# Side-chain swaps in a minibinder against bacterioferritin

The starting design was a 69-residue minibinder, modelled with its second and third helices lying against a largely helical face of bacterioferritin, a bacterial iron-storage protein.

Target sequence: MRGDPKVIEILNDVLTAELTAINQYFIHAKMCENWGYRRLADHVRHESIDEMKHADQVIDRILFLEGVPNMQRLNPVRVGETVPEQFESDLQLEYTAIARLNDGIASCVTAGDNATRHLLEEILVSEEEHADWLETQIGLIGQLGEAGYLAQQLYD

Starting design: GPKTLDEYLERAVERLGREIPSPRSYQLYVQTLKNGKKLLKENFGEENEAENIAALSSFVDEWLEHYNQ

Predicted structure:
Amino acid sequence: MRGDPKVIEILNDVLTAELTAINQYFIHAKMCENWGYRRLADHVRHESIDEMKHADQVIDRILFLEGVPNMQRLNPVRVGETVPEQFESDLQLEYTAIARLNDGIASCVTAGDNATRHLLEEILVSEEEHADWLETQIGLIGQLGEAGYLAQQLYD
Amino acid sequence: GPKTLDEYLERAVERLGREIPSPRSYQLYVQTLKNGKKLLKENFGEENEAENIAALSSFVDEWLEHYNQ
């Protein structure tokens, strides 16, 4: 099925964001594991895997619409040197993704592409849940202090 | 087993080729594996090869587990 070129462009911009998140969350999870924060590392690892699932679904949709997926393009990967820096960096990725997904959903409505709209809405819910989790962690760091927060992250 | 990330990458690419029948999913996973290797080398260097291999191996195992669900 030939898709709207604008929808395919949106899907490729979403794919670039997903690929960026996969890599950024992967390295952050490894850094947390290296520091001994096993509980935190496990959570961030699963967030990276969720972004991989999103990327796979987006690629499938692009190909269904007879587009060409761009699998090599990334936005900048911003590695945080501390857990609070990692959370802030990851939260900025999520806010940018949420904004892009909302704009993409509106464009899908205009193009009459409800199946792409549905996919982007499902991804949007997942990104909002991740942003909410990050906001909660940042708040807990403010309440407990960094050392107190991280002491709770040593064990699963 | 592999002693370097490059050795591990070769074996992982072959494993992904056997276990992922979709050519597009295979390409995604191989590209992600290559990006992960680059990031590990940039952030942890070569003196951490065994730990870097373990990190990638853990993700490959979880990727395949979720792919087969």

Helix 2 ran from the target's I59 and L63, past its M52, to its F26, I27 and K30. Helix 3 covered the target's F26, R45, I49 and K53. Below, residues belong to the binder unless assigned to the target. All structures and outcomes were computed, and none was measured by experiment.

## S25I and H66E

The predicted binding outlook for S25I with H66E was positive. On helix 2, S25 had hydrogen-bonded to the target's D56, whereas I25 packed against the target's D56 and I59. On helix 3, H66 had touched the target's I49 and hydrogen-bonded to its K53; E66 formed a salt bridge with that lysine. Either added nonpolar contact or charge pairing could have helped. This mutant became the running best.

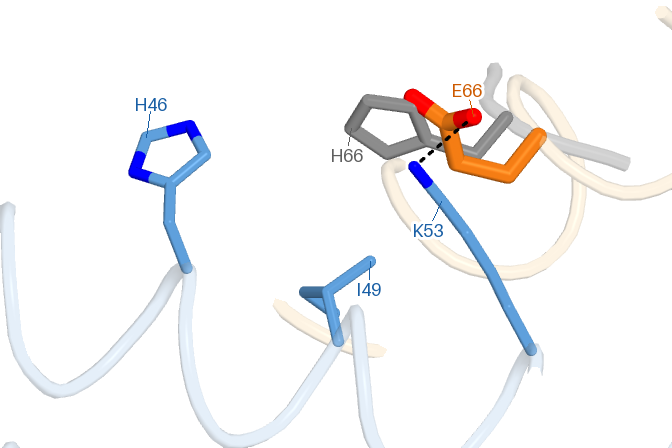
H66E near the target's H46, I49 and K53, with the old side chain gray, the new one orange and target residues blue. Throughout, dashed lines are the polar contacts of just the one model drawn; a bond that most other predictions lack is treated as absent in the text.

## G36N and L64I

G36N with L64I was expected to improve binding. G36 on helix 2 had only grazed the target's N23 and F26, while N36 rested against that phenylalanine, plausibly filling space that glycine left empty. Position 64 on helix 3 made no consistent target contact before or after, though an indirect contribution remained possible. Both swaps joined the running best.

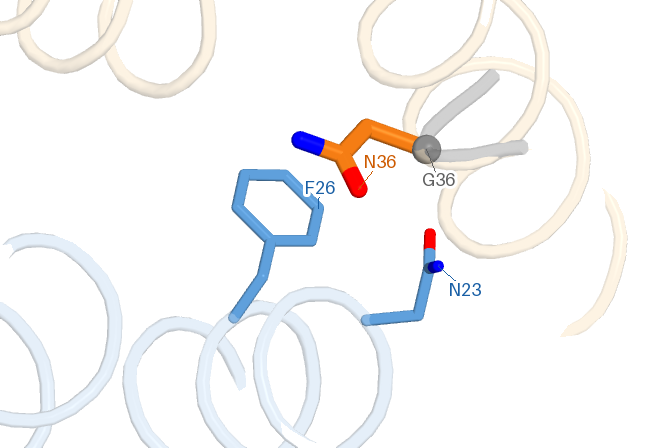
G36N beside the target's N23 and F26.

## L28D and Y29F

The computed effect of L28D with Y29F on binding was strongly detrimental. L28 had nestled among the target's M52, A55, I59 and M71, and Y29 had hydrogen-bonded to its D56. The mutant could not be placed reliably. A carboxylate in that nonpolar patch was probably costly, but the tyrosine hydroxyl disappeared too. Neither swap was kept.

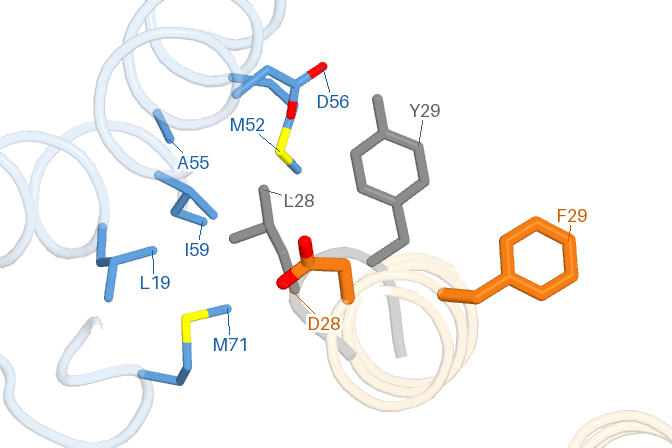
L28D and Y29F laid onto the earlier design's pose, with the target's L19, M52, A55, D56, I59 and M71.

## E62F

The takeaway for E62F was that predicted binding deteriorated sharply. E62 on helix 3 had formed a salt bridge with the target's R45 and leaned on its I49. Phenylalanine touched both but could not pair with the charge, a likely reason for the decline. On helix 2, I25 lost the target's I59 and Y29 lost the target's D56. E62 stayed.

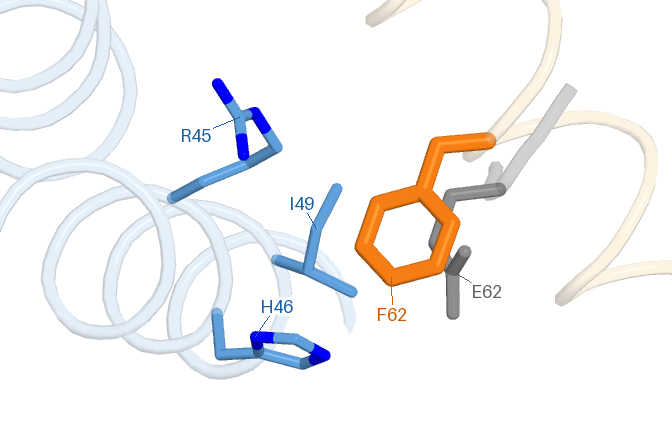
E62F with the target's R45, H46 and I49.

## L40W

For L40W, the modelled binding outlook was strongly negative. L40 on helix 2 had sat against the target's F26 and K30, and with tryptophan no dependable binding arrangement emerged. The indole may have been too large for a space that suited leucine. The running best was unchanged.

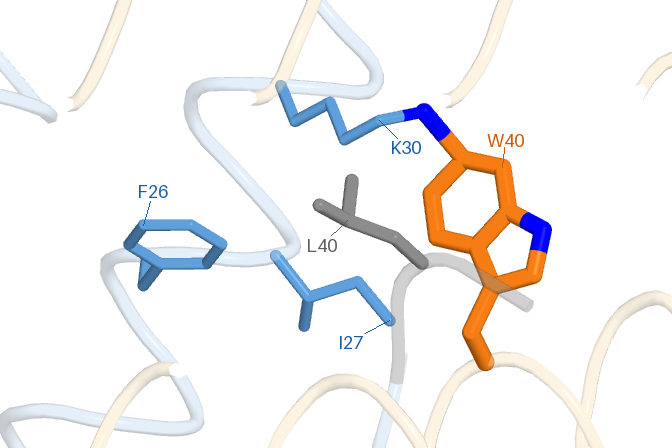
L40W beside the target's F26, I27 and K30.

## N52W

N52W was expected to weaken binding greatly. N52 on helix 3 had only brushed the target's K30, yet the mutant had no trustworthy pose. That slight contact did not explain the loss, though a bulky ring might have crowded the interface or disturbed the binder's fold. The swap was dropped.

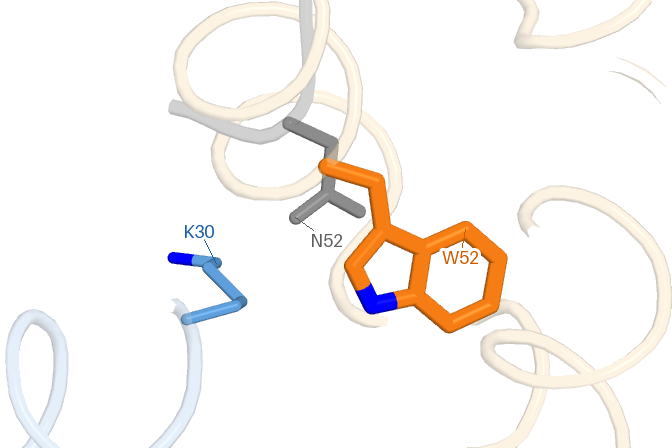
N52W near the target's K30.

## R24I and L40W

The predicted effect of R24I with L40W was highly unfavorable. R24 had lain against the target's L63 and P69, while I24 met its I59. W40 kept the target's K30 but exchanged its F26 for its I27. New contacts formed with the target's V77, V79 and F26, but I25 and L28 left the target's I59, and Y29 lost its hydrogen bond. This suggested a shifted helix 2, and L40W had already fared badly alone. Neither swap was retained.

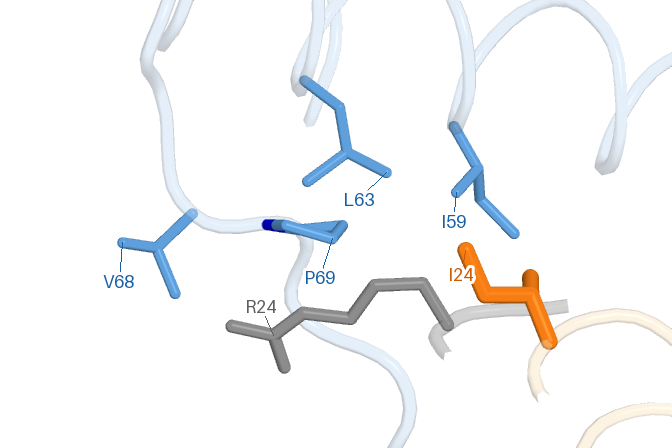
R24I with the target's I59, L63, V68 and P69.

## L28V

With L28V, computed binding deteriorated steeply. Valine still reached the target's I59 and M71 but no longer its M52 and A55, and I25 slipped off the target's I59. Nonpolar character alone seemed insufficient: leucine's longer reach, and perhaps its greater preference for helices, suited this site. L28 stayed.

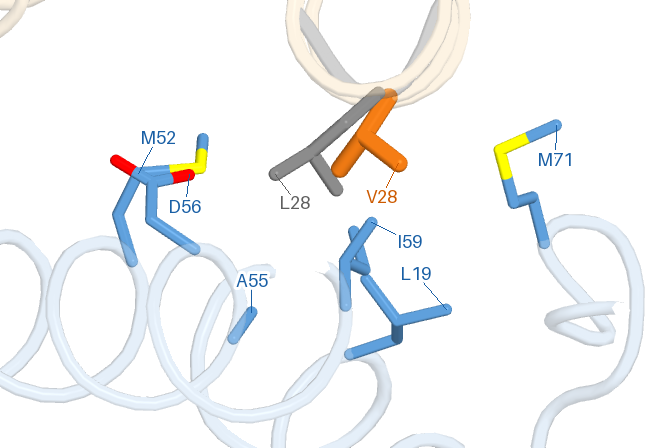
L28V among the target's L19, M52, A55, D56, I59 and M71.

## A55G and F59A

The predicted outlook for A55G with F59A was very poor. F59 on helix 3 had spanned the target's F26, R45, S48 and I49, whereas A59 held no lasting contact. G55 scarcely reached the target's K30, where A55 had packed. A new backbone hydrogen bond between E51 and that lysine, and an L28 contact with the target's D56, did not compensate. Losing the ring probably mattered, although glycine could also have loosened the helix. Both swaps were discarded.

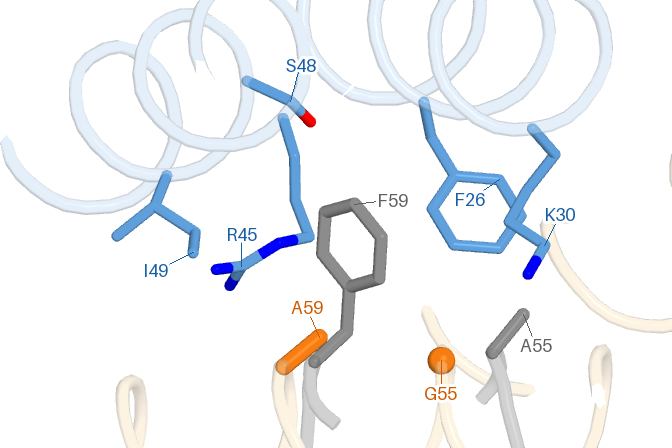
F59A and A55G with the target's F26, K30, R45, S48 and I49.

## Q27N and E62W

Q27N with E62W was expected to weaken binding severely. Shortening Q27 on helix 2 nearly removed its contact with the target's M71. W62 kept the target's I49 but lost the salt bridge to its R45, echoing E62F. Elsewhere, L39 gained the target's V77, and Y29 stopped packing against the target's D56. The two swaps' costs could not be separated, and the running best stood.

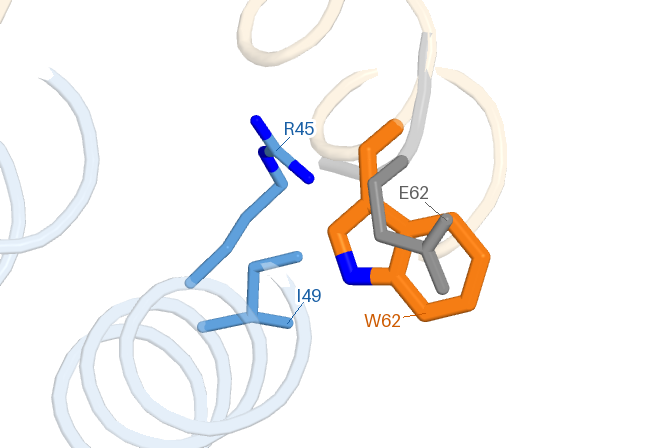
E62W beside the target's R45 and I49.

## Y29F and L40F

The modelled effect of Y29F with L40F was strongly detrimental. F29 retained the target's M52 but, lacking a hydroxyl, could not hydrogen-bond to its D56. F40 traded the target's F26 for its I27, as tryptophan had. Among other rearrangements, R24 gained a salt bridge with the target's D60, while L28 lost the target's A55. Either swap could have unsettled helix 2, and neither was kept.

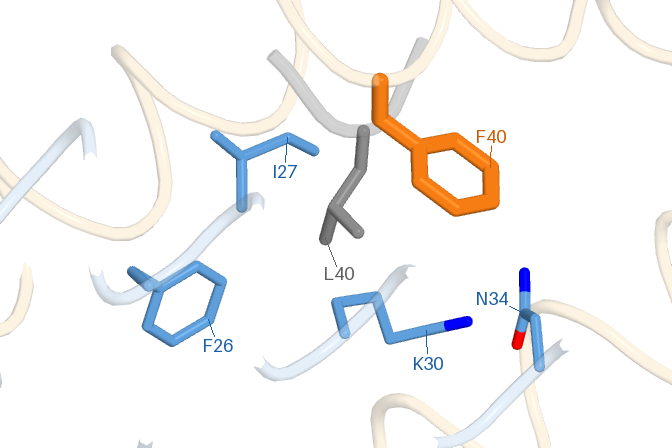
L40F with the target's F26, I27, K30 and N34.

## L56D

The takeaway for L56D was a large fall in predicted binding. L56 on helix 3 had rested on the target's F26, and the mutant gave no convincing docked structure. Burying aspartate against an aromatic ring would strip water from its charge without supplying a partner, which probably explained the result. L56 stayed.

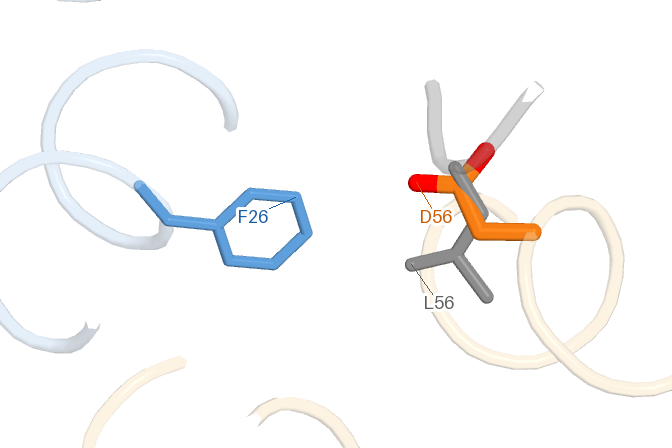
L56D laid onto the earlier design's pose, beside the target's F26.

## Y29I and E51T

The computed binding outlook for Y29I with E51T was strongly negative. I29 lost the target's D56 and hardly reached its M52, while position 51 on helix 3 only skimmed the target's K30 either way. R24 moved from the target's L63 and P69 toward its I59, forming salt bridges with its D56 and D60. The contacts pointed toward the missing tyrosine without isolating it. The mutant was set aside.

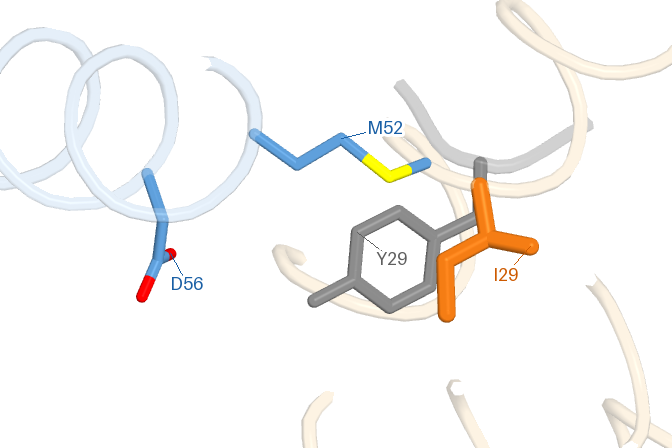
Y29I near the target's M52 and D56.

## E62I

E62I was expected to weaken binding substantially. Isoleucine preserved contact with the target's I49 but gave up the salt bridge to its R45, and helix 2 lost some packing on the target's D56 and I59. Aromatic and aliphatic replacements had now both fared badly, suggesting that this position needed its charge. E62 remained.

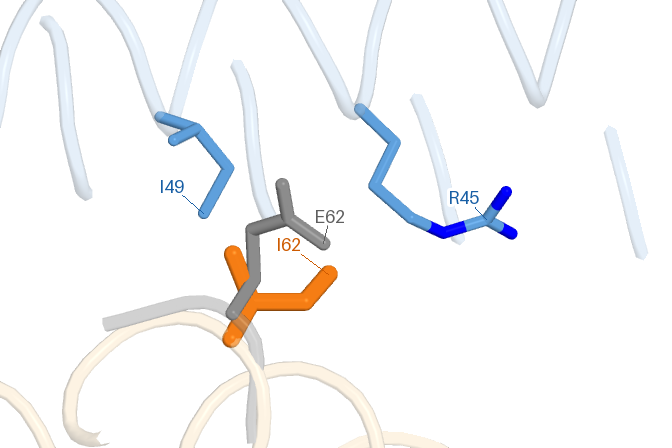
E62I with the target's R45 and I49.

## L39K and F59W

The predicted effect of L39K with F59W was severely detrimental. L39 on helix 2 had touched the target's N23 and I27, and F59 had fitted between its F26 and I49. The mutant's placement was uncertain, so an unpaired charge at 39 and excess bulk at 59 were only possible explanations. Neither swap was carried forward.

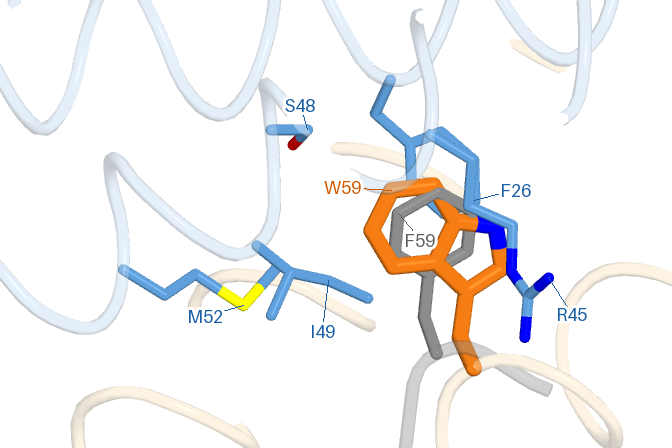
F59W among the target's F26, R45, S48, I49 and M52.

## N36Q

The takeaway for N36Q was that predicted binding improved. Like asparagine, glutamine lay against the target's F26, and Q31 gained a contact with the target's loop residue Q72. The extra methylene may have fitted the ring better, and glutamine generally suits helices better than asparagine or glycine. This mutant became the running best.

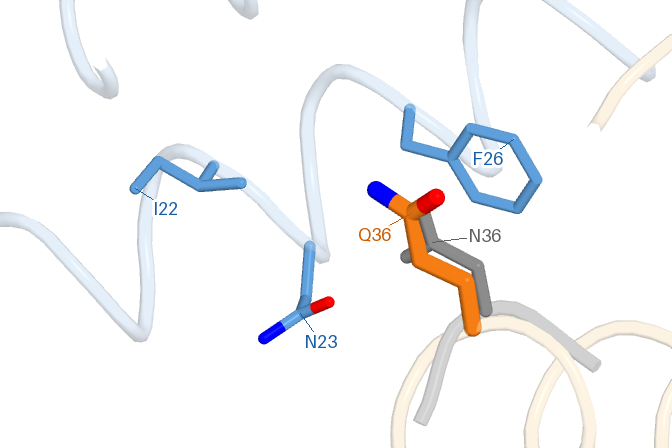
N36Q beside the target's I22, N23 and F26.

## F44Q and A55K

The modelled outlook for F44Q with A55K was strongly negative. F44 on helix 2 had covered the target's I27, K30, M31 and N34, and A55 had touched the same lysine. No reliable complex emerged. Removing the broad aromatic contact or putting a positive charge beside the target's K30 could each have hurt. The running best was retained.

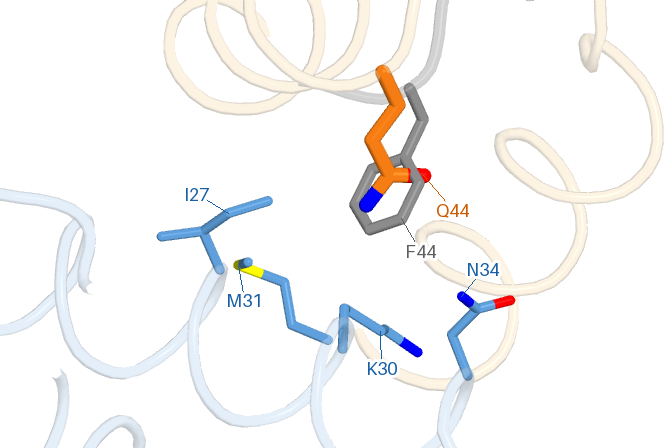
F44Q with the target's I27, K30, M31 and N34.

## The final design

The overall best carried S25I, G36Q (by way of N36), L64I and H66E. Its predicted binding was far better than the starting design's, and its interface was modelled with confidence.

Final sequence: GPKTLDEYLERAVERLGREIPSPRIYQLYVQTLKNQKKLLKENFGEENEAENIAALSSFVDEWIEEYNQ

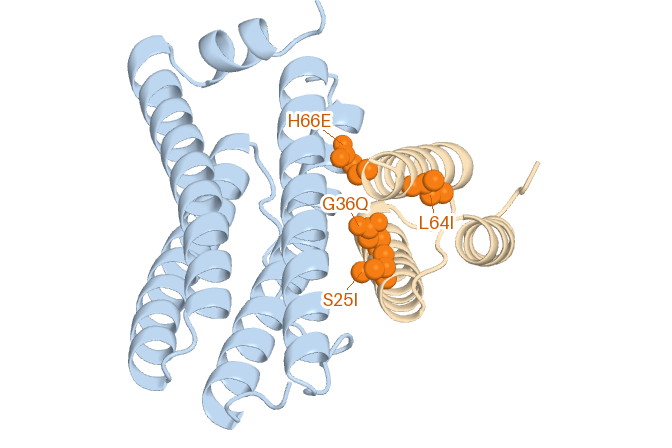
The whole final complex, with the target pale blue, the binder pale orange and side chains that differ from the start as orange spheres.

## What this target wants from a binder

The predictions favored a closely fitted nonpolar center. Single swaps supported leucine at 28, against the target's M52, A55 and I59, and at 40 and 56, around its F26. Glutamine at 36 was preferred beside the same ring. Paired swaps gave less direct support for keeping Y29, L39, F44, F59 and a small A55. Y29's hydrogen bond to the target's D56 and I25's contact with the target's I59 were absent from the final model, so neither appeared essential.

Along helix 3, the predictions favored acidic partners for the target's basic residues: E62 for its R45 and, with credit shared with I25, E66 for its K53. They disfavored aspartate on the nonpolar patches, a shorter side chain at 28, tryptophan at 40 or 52, and hydrophobic replacements for the glutamate at 62.